Side-chain choices in a minibinder for a hemerythrin-like protein

The surface covered by this binder was largely helical, with hydrophobic side chains lying among several arginines. It belonged to a hemerythrin-like domain-containing protein from Actinomycetes. All structures and effects on binding described here were computed, not measured.

Target sequence: MTTTQQDQDVIELLCDQHNEIKSLFAEVRSTTGEDRKHAFHQLVRLLAVHESAEELIVHPASRHDASDAVVDACLHEENEAKRELTNLYALGTDAHDFDEVFAAFERKVIAHATHEEQQEFPVLRRNTDPAKLRRMAGAVRAAEAVAPTRPHAGMGESAKTMVLVGPPMAIFDRTRDAVRDWHRKANR

Starting binder sequence: SESYEEIFGIEGVDEAMEDLPKFLTKEEKEKLESLADKVESEEDQKKFGAYLISLFQKHFVEGN

Backbone model:
Amino acid sequence: MTTTQQDQDVIELLCDQHNEIKSLFAEVRSTTGEDRKHAFHQLVRLLAVHESAEELIVHPASRHDASDAVVDACLHEENEAKRELTNLYALGTDAHDFDEVFAAFERKVIAHATHEEQQEFPVLRRNTDPAKLRRMAGAVRAAEAVAPTRPHAGMGESAKTMVLVGPPMAIFDRTRDAVRDWHRKANR
Amino acid sequence: SESYEEIFGIEGVDEAMEDLPKFLTKEEKEKLESLADKVESEEDQKKFGAYLISLFQKHFVEGN
């Protein structure tokens, strides 16, 4: 599990995650039945943790007098996307009109990602030194591992809406155990 | 069909968690460790996660 990406900054990380989100959108479009349900649940989870980390780490760091309007627009887009995702989740992947509703949702999410990449991220890069951008990548990864995410705006009445949307417990446990082990590492 | 760990880049999480204690005060470290030891319920998870995120915000984003 050794990586050569130690110099990755937060903008590179977020763009990589945008590409993974696009890949999951394509997988949902190209599958049916249980394969589609699985791909859709993975998409929902990635969107939820990605957007939570943006809200907690990225958007606050991007705020500047010249960028407040861009950041506010991005937050508004994210809140609208959460509501649309909740509706799509309640509709279900087998519904007659799932493909049409999903395609509309995909267009909005891709437009939002493009908006961030073209308007927010350049401001962040100009106003943040490279070492801080690399530290922010670590902060985003930590937030994604432990943040309590709001998986959807409303409450569903079906068993599907009772599924916890957030990082898998194994990833959360690994992060917590890292903290618990600090005494042992300090004594080396 | 990729594992969640591959999507998340779990090695980057491990690296961030090794770096964080280098920036913490004694009191911050002790509080975080106490919260980590007490995680049993969903509410405990939220408390631990929220505090951890606040320390990353303070030291990795807002601080030097």
């Amino acid at each position: 599990m050794t990586t050569t990406q130690q110099d990755q900054d937060v903008i590179e990380l977020l763009c990589d995650q945008h590409n993974e989100i696009k890949s999951l959108f394509a997988e949902v479009r190209s599958t049916t039945g249980e394969d589609r349900k699985h791909a859709f649940h993975q998409l929902v989870r990635l969107l939820a943790v990605h957007e939570s980390a943006e809200e907690l780490i990225v958007h606050p760091a991007s705020r500047h007098d010249a960028s407040d309007a861009v950041v506010d627009a991005c937050l508004h887009e994210e809140n609208e996307a959460k509501r649309e995702l909740t509706n799509l989740y309640a509709l279900g992947t087998d519904a007659h009109d799932f493909d049409e509703v999903f395609a509309a949702f995909e267009r909005k999410v891709i437009a939002h990602a493009t908006h961030e990449e073209q308007q927010e991220f350049p401001v962040l890069r100009r106003n943040t030194d490279p070492a801080k951008l690399r530290r922010m990548a670590g902060a985003v990864r930590a937030a994604e591992a432990v943040a309590p995410t709001r998986p959807h705006a409303g409450m569903g009445e079906s068993a599907k809406t009772m599924v916890l949307v957030g990082p898998p417990m194994a990833i959360f446990d690994r992060t917590r155990d890292a903290v618990r082990d600090w005494h042992r590492k300090a004594n080396r | 069909s990729e594992s969640y760990e591959e999507i998340f880049g779990i090695e980057g999480v491990d690296e961030a968690m090794e770096d964080l204690p280098k920036f913490l005060t004694k009191e911050e470290k002790e509080k975080l460790e106490s919260l980590a030891d007490k995680v049993e319920s969903e509410e405990d998870q939220k408390k631990f996660g929220a505090y951890l995120i606040s320390l990353f915000q303070k030291h990795f984003v807002e601080g030097n």

The binder had 64 residues and four helices. Helix 1 lay against target L46, V49 and I171, helices 2 and 3 met around target W182, and helix 4 reached from target F172 to R135.

Step 1 introduced L32I/D37K into helix 3, and the modelled interface deteriorated sharply. Binder L32 had rested on target V179 and W182, while binder D37 formed a salt bridge with target R180. The variant could not be placed reliably. A lysine facing an arginine suggested charge repulsion, although the β-branched isoleucine may also have fitted poorly.

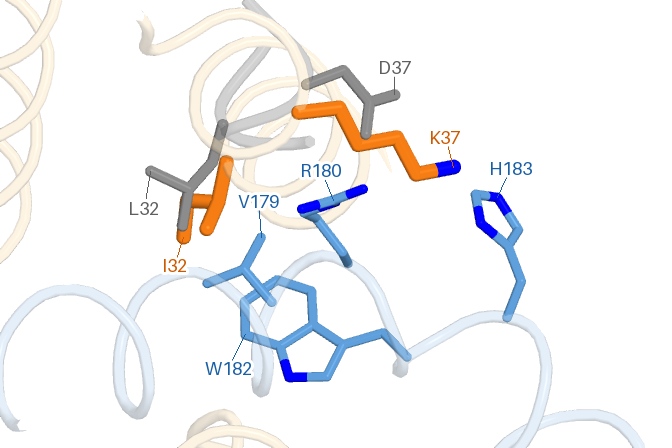
L32I/D37K laid onto the earlier pose near target V179, R180 and W182, with old side chains gray, new ones orange and target residues blue. The close-ups each come from a single predicted structure, whose polar contacts are dashed; the text counts only contacts that most of the models share.

With V61W in step 2, computed binding went down. The valine in helix 4 had touched target M136 and made a backbone hydrogen bond to target K132. Tryptophan lay instead against target I57, P60 and A61, which apparently did not repay those losses.

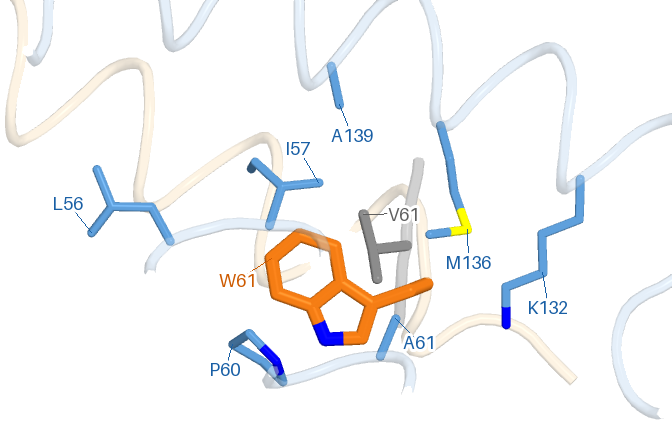
V61W with target I57, P60, A61, K132 and M136.

Step 3, E2Y/G9W, left predicted binding about the same. Both loop positions had scarcely reached the target. The tyrosine now met target A170, and the tryptophan met target V49, E144, P167 and I171. However, binder Y4, I7 and F8 each lost a contact, so the new packing seemed merely to replace the old. The starting design was retained.

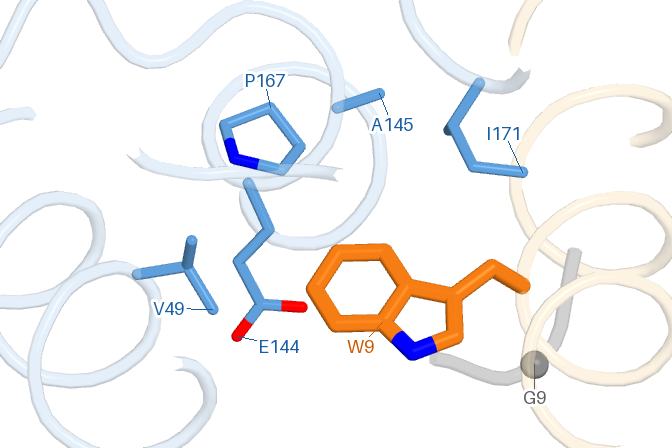
G9W among target V49, E144, P167 and I171.

A36E/N64E, in step 4, was predicted to diminish binding greatly. Binder A36 in helix 3 had sat against target V179 and R180, whereas the terminal N64 only grazed target R135. No dependable complex emerged. Crowding a charged side chain into an alanine's space was the likelier cause, though neither mutation was tried alone.

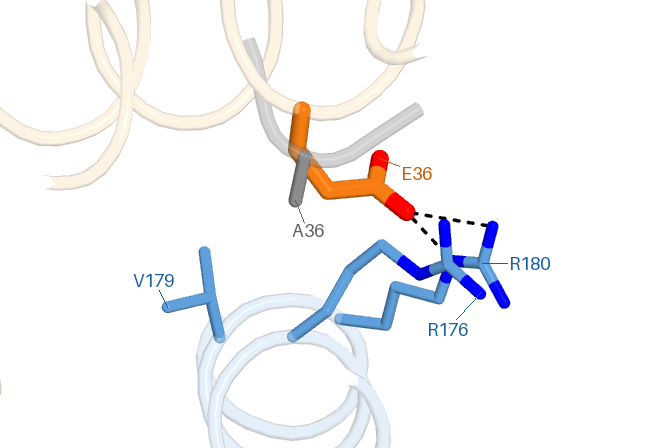
A36E beside target R176, V179 and R180.

In step 5, E11Y/Q57V sent computed binding steeply down. Binder E11 in helix 2 had touched target M1, and binder Q57 in helix 4 had hydrogen-bonded to the backbone of target L56. The variant's position was uncertain, but a valine side chain cannot make that bond, which may account for part of the loss.

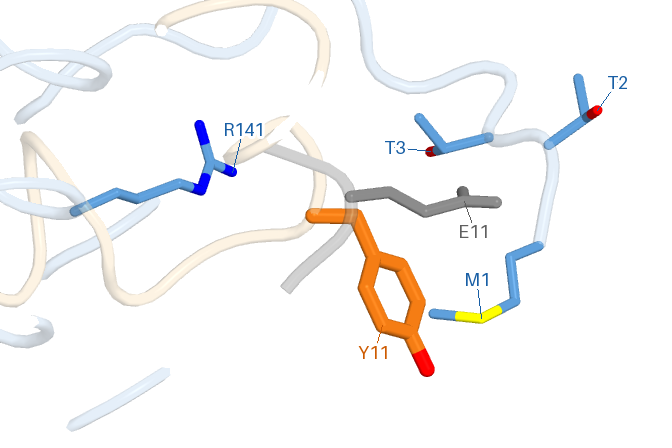
E11Y superimposed on the earlier pose, near target M1, T2, T3 and R141.

Step 6 combined F8I/I53A, and the modelled interface deteriorated severely. Binder F8 in helix 1 had contacted target V49 and E144, and binder I53 in helix 4 had nestled among target L56, A143 and V146. Both mutations removed nonpolar surface, plausibly explaining why no convincing arrangement remained.

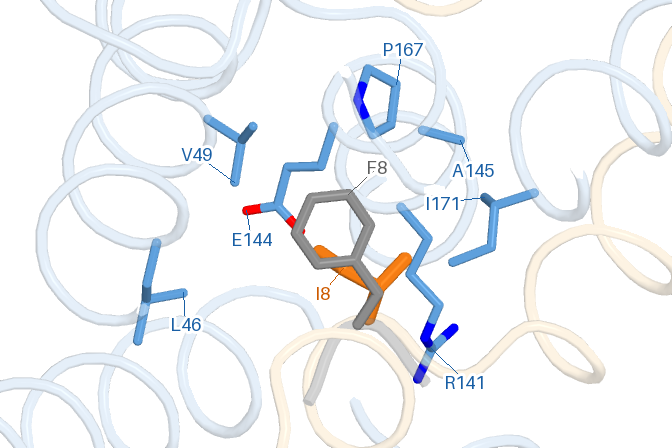
F8I with target L46, V49, E144 and I171.

The single mutation M17W in step 7 was predicted to diminish binding drastically. The flexible methionine in helix 2 had fitted against target T175, A178 and W182. A rigid indole was probably too bulky for this space, although the variant gave no trustworthy pose in which to check.

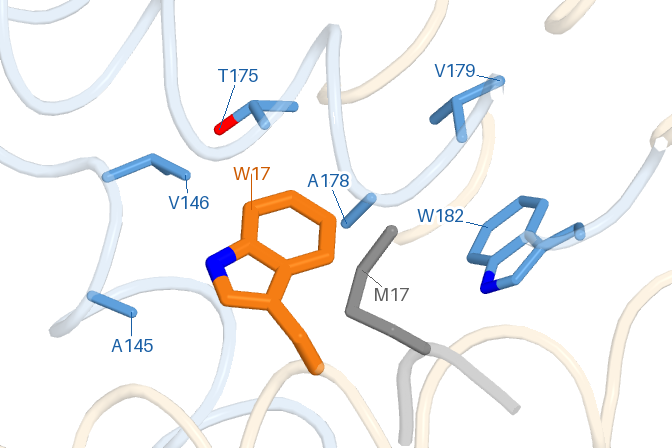
M17W among target T175, A178, V179 and W182.

Step 8 made P21K in helix 2, and computed binding went up. Lysine touched target W182, as proline had. Binder V61 gained a contact with target A61, but others disappeared, including a backbone hydrogen bond from binder M17 to target W182, so the contacts did not explain the gain. Replacing proline, which lacks a backbone amide hydrogen, may have eased the helix. This variant became the best design so far.

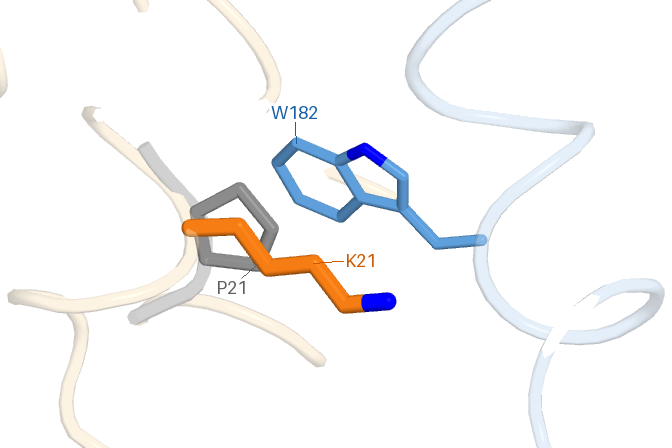
P21K next to target W182.

After K21I/Q57Y in step 9, the modelled interface deteriorated markedly relative to that design. Isoleucine still touched target W182. Tyrosine lay against target I57 and P60 but gave up the glutamine's hydrogen bond to target L56. Together with step 5, this suggested that the bond mattered, though both variants carried a second mutation.

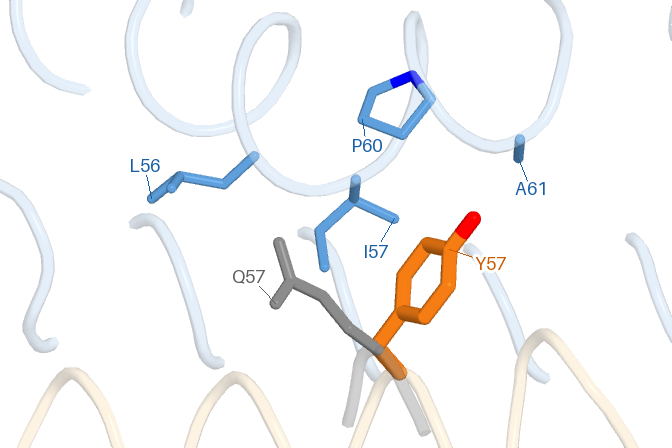
Q57Y with target L56, I57, P60 and A61.

Step 10 brought F8M/Q45L, and computed binding fell a long way. Binder F8 had leaned on target V49 and E144, and binder Q45 in helix 4 on target F172. The new complex was too uncertain to interpret. Both replacements were nonpolar, so hydrophobicity alone seemed insufficient at one or both sites.

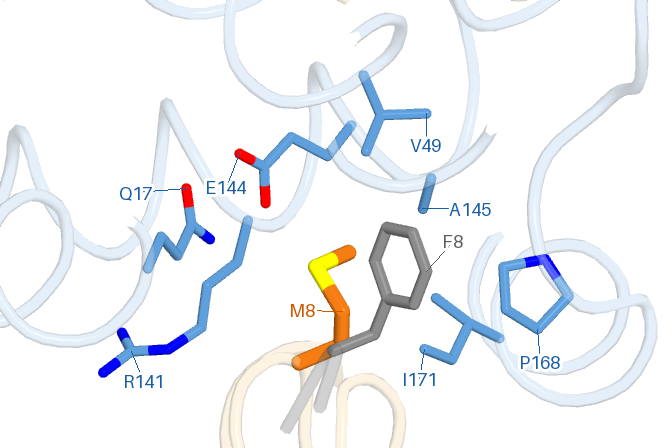
F8M near target V49, E144, P168 and I171.

L52R/F60I, both in helix 4, was predicted in step 11 to diminish binding severely. Binder L52 had covered target V146, and binder F60 had lain along target R135 and A139. The variant found no reliable placement. Burying an arginine against valine could be costly, as could losing the aromatic ring, and this step did not separate the two.

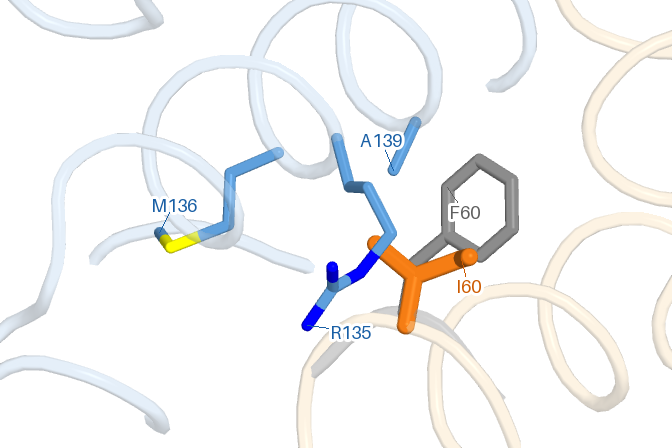
F60I overlaid on the earlier pose, with target R135, M136 and A139.

With Y4P/F56W in step 12, the modelled interface deteriorated greatly. Binder Y4 in helix 1 had spanned target R45, P167, P168 and I171, whereas proline reached only target Q42. In helix 4, tryptophan kept the phenylalanine's contacts with target A139 and A142 and added G138. The lost tyrosine packing was therefore the more plausible cause.

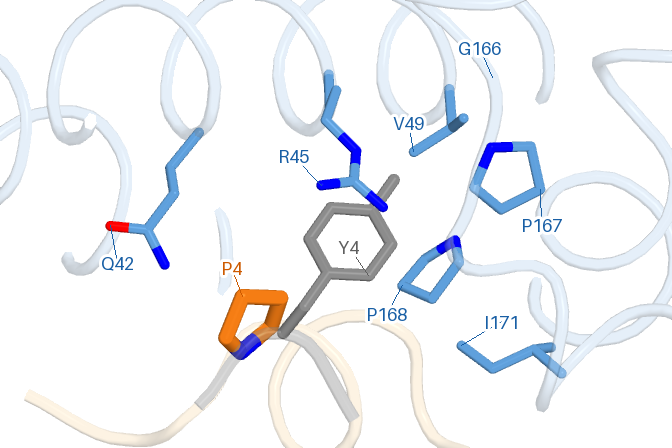
Y4P with target Q42, R45, P167, P168 and I171.

Step 13, D14I/E62Y, was predicted to boost binding. Binder D14 in helix 2 had initially formed a salt bridge with target R174, but by now it only brushed target R174 and A178, as did the isoleucine. In helix 4, tyrosine lightly touched target P60 and A61, where glutamate had lacked a steady partner. Such faint contacts explained little, though shedding two charges near nonpolar surface may have helped. Both mutations were carried forward.

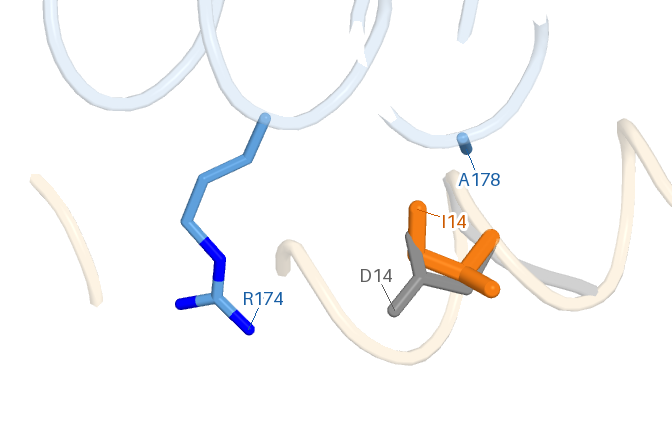
D14I beside target R174 and A178.

In step 14, E15D/K21Q made no appreciable difference to computed binding. In helix 2, the shorter aspartate largely withdrew from target Q5 and Q6, while glutamine preserved the contact with target W182. The lysine's charge thus appeared dispensable. Neither mutation was kept.

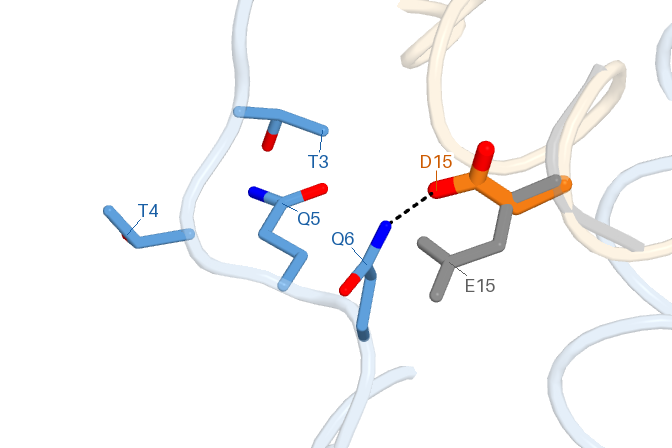
E15D near target Q5 and Q6.

Step 15 paired M17I/F60I, and the modelled interface improved. Binder I17 retained target T175 and W182 while losing V179, and binder I60 reached target M136 as well as R135. Next door, binder V61 gained target I57 and P60. Compact side chains may have let the helices settle more closely, though neither mutation could be credited alone. The result also pointed to L52R as the likelier problem in step 11. This became the best design so far.

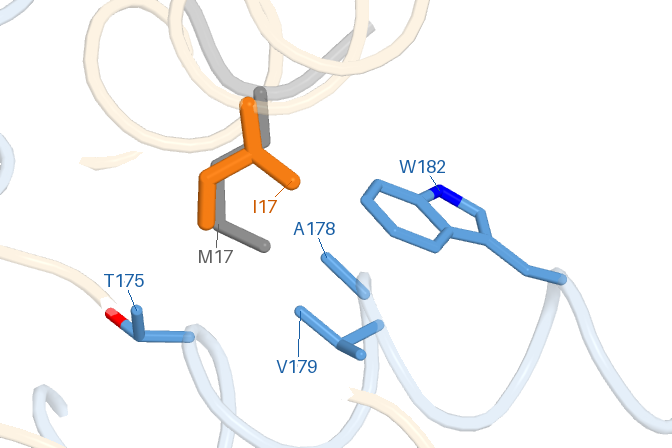
M17I with target T175, A178, V179 and W182.

With E18N/F23W in step 16, predicted binding held steady. Both sites lay in helix 2. Asparagine hydrogen-bonded to target W182 as glutamate had, and tryptophan took over the phenylalanine's contact with target R135. Each apparently did the same job as its predecessor, and the pair was not adopted.

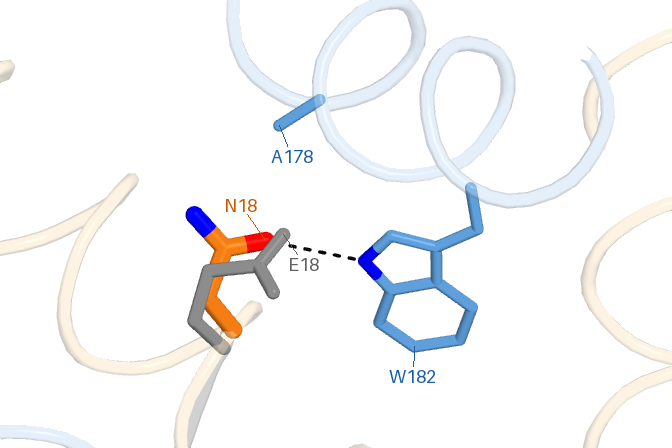
E18N beside target A178 and W182.

A16N, in step 17, drove computed binding far down. Both alanine and asparagine faced target G138 from helix 2, and the distant binder Y62 shifted from target H64 to P60. Glycine allows a neighbouring helix to approach closely, so a larger, polar side chain probably disturbed the fit or buried an unsatisfied amide.

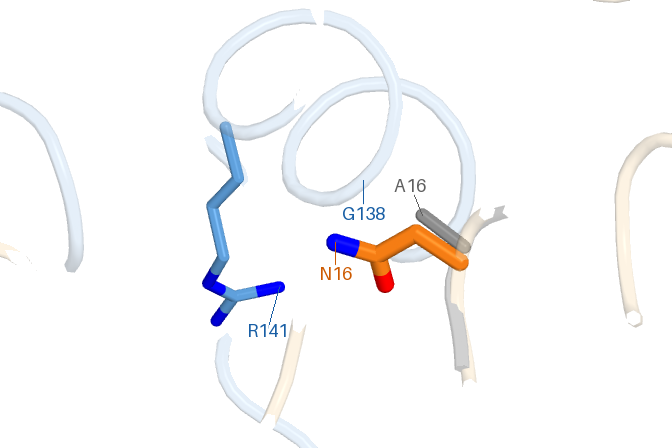
A16N with target G138 and R141.

Step 18 placed E5M in helix 1, and the modelled interface was neither better nor worse. Methionine kept the glutamate's contact with target I171 and added target A170. That extra packing seemed to count for little, and the mutation was left out.

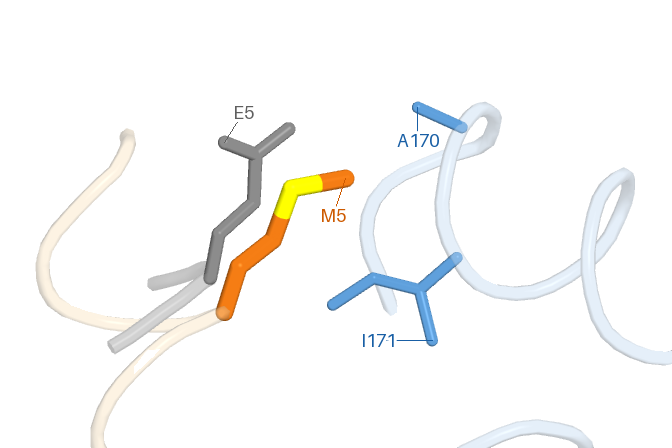
E5M next to target A170 and I171.

The best design overall came from step 15. It carried D14I/M17I/P21K/F60I/E62Y and was predicted to bind far better than the starting design.

Final binder sequence: SESYEEIFGIEGVIEAIEDLKKFLTKEEKEKLESLADKVESEEDQKKFGAYLISLFQKHIVYGN

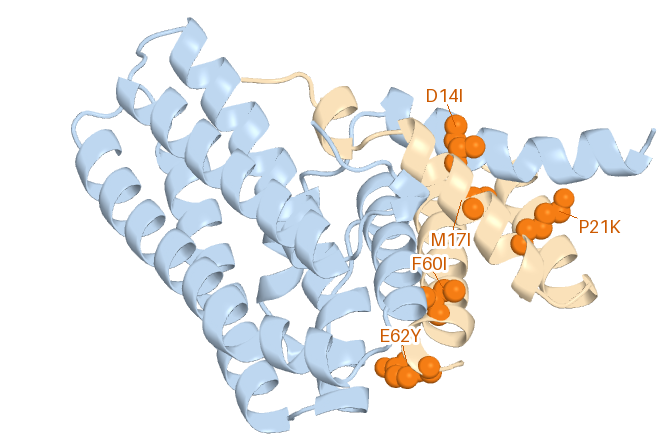
The whole final complex, with the target pale blue, the binder pale orange and the side chains that differ from the start shown as orange spheres.

The predictions favored a broad, closely fitted nonpolar face. Aromatic binder residues Y4 and F8 covered the target around R45, V49 and P168. Aliphatic binder residues I17 and L32 met target W182, L52 and I53 met target V146, and I60 met target M136. Small alanines suited binder positions 16 and 36, opposite target G138 and V179. The favored polar partners were binder D37 for target R180 and binder Q57 for the backbone of target L56. At the margins, lysine or glutamine served at binder position 21, and isoleucine at 14 together with tyrosine at 62 did better than two acids.

The clearest things to avoid in the binder, each isolated by a single mutation, were asparagine at 16, tryptophan at 17 or 61, and proline at 21. Paired mutations argued less firmly against proline at 4, charge at 36 or 52, a positive residue at 37, and smaller side chains at 8 or 53. In these models, the target favored side chains that matched the available space and chemistry over those that simply touched more of it.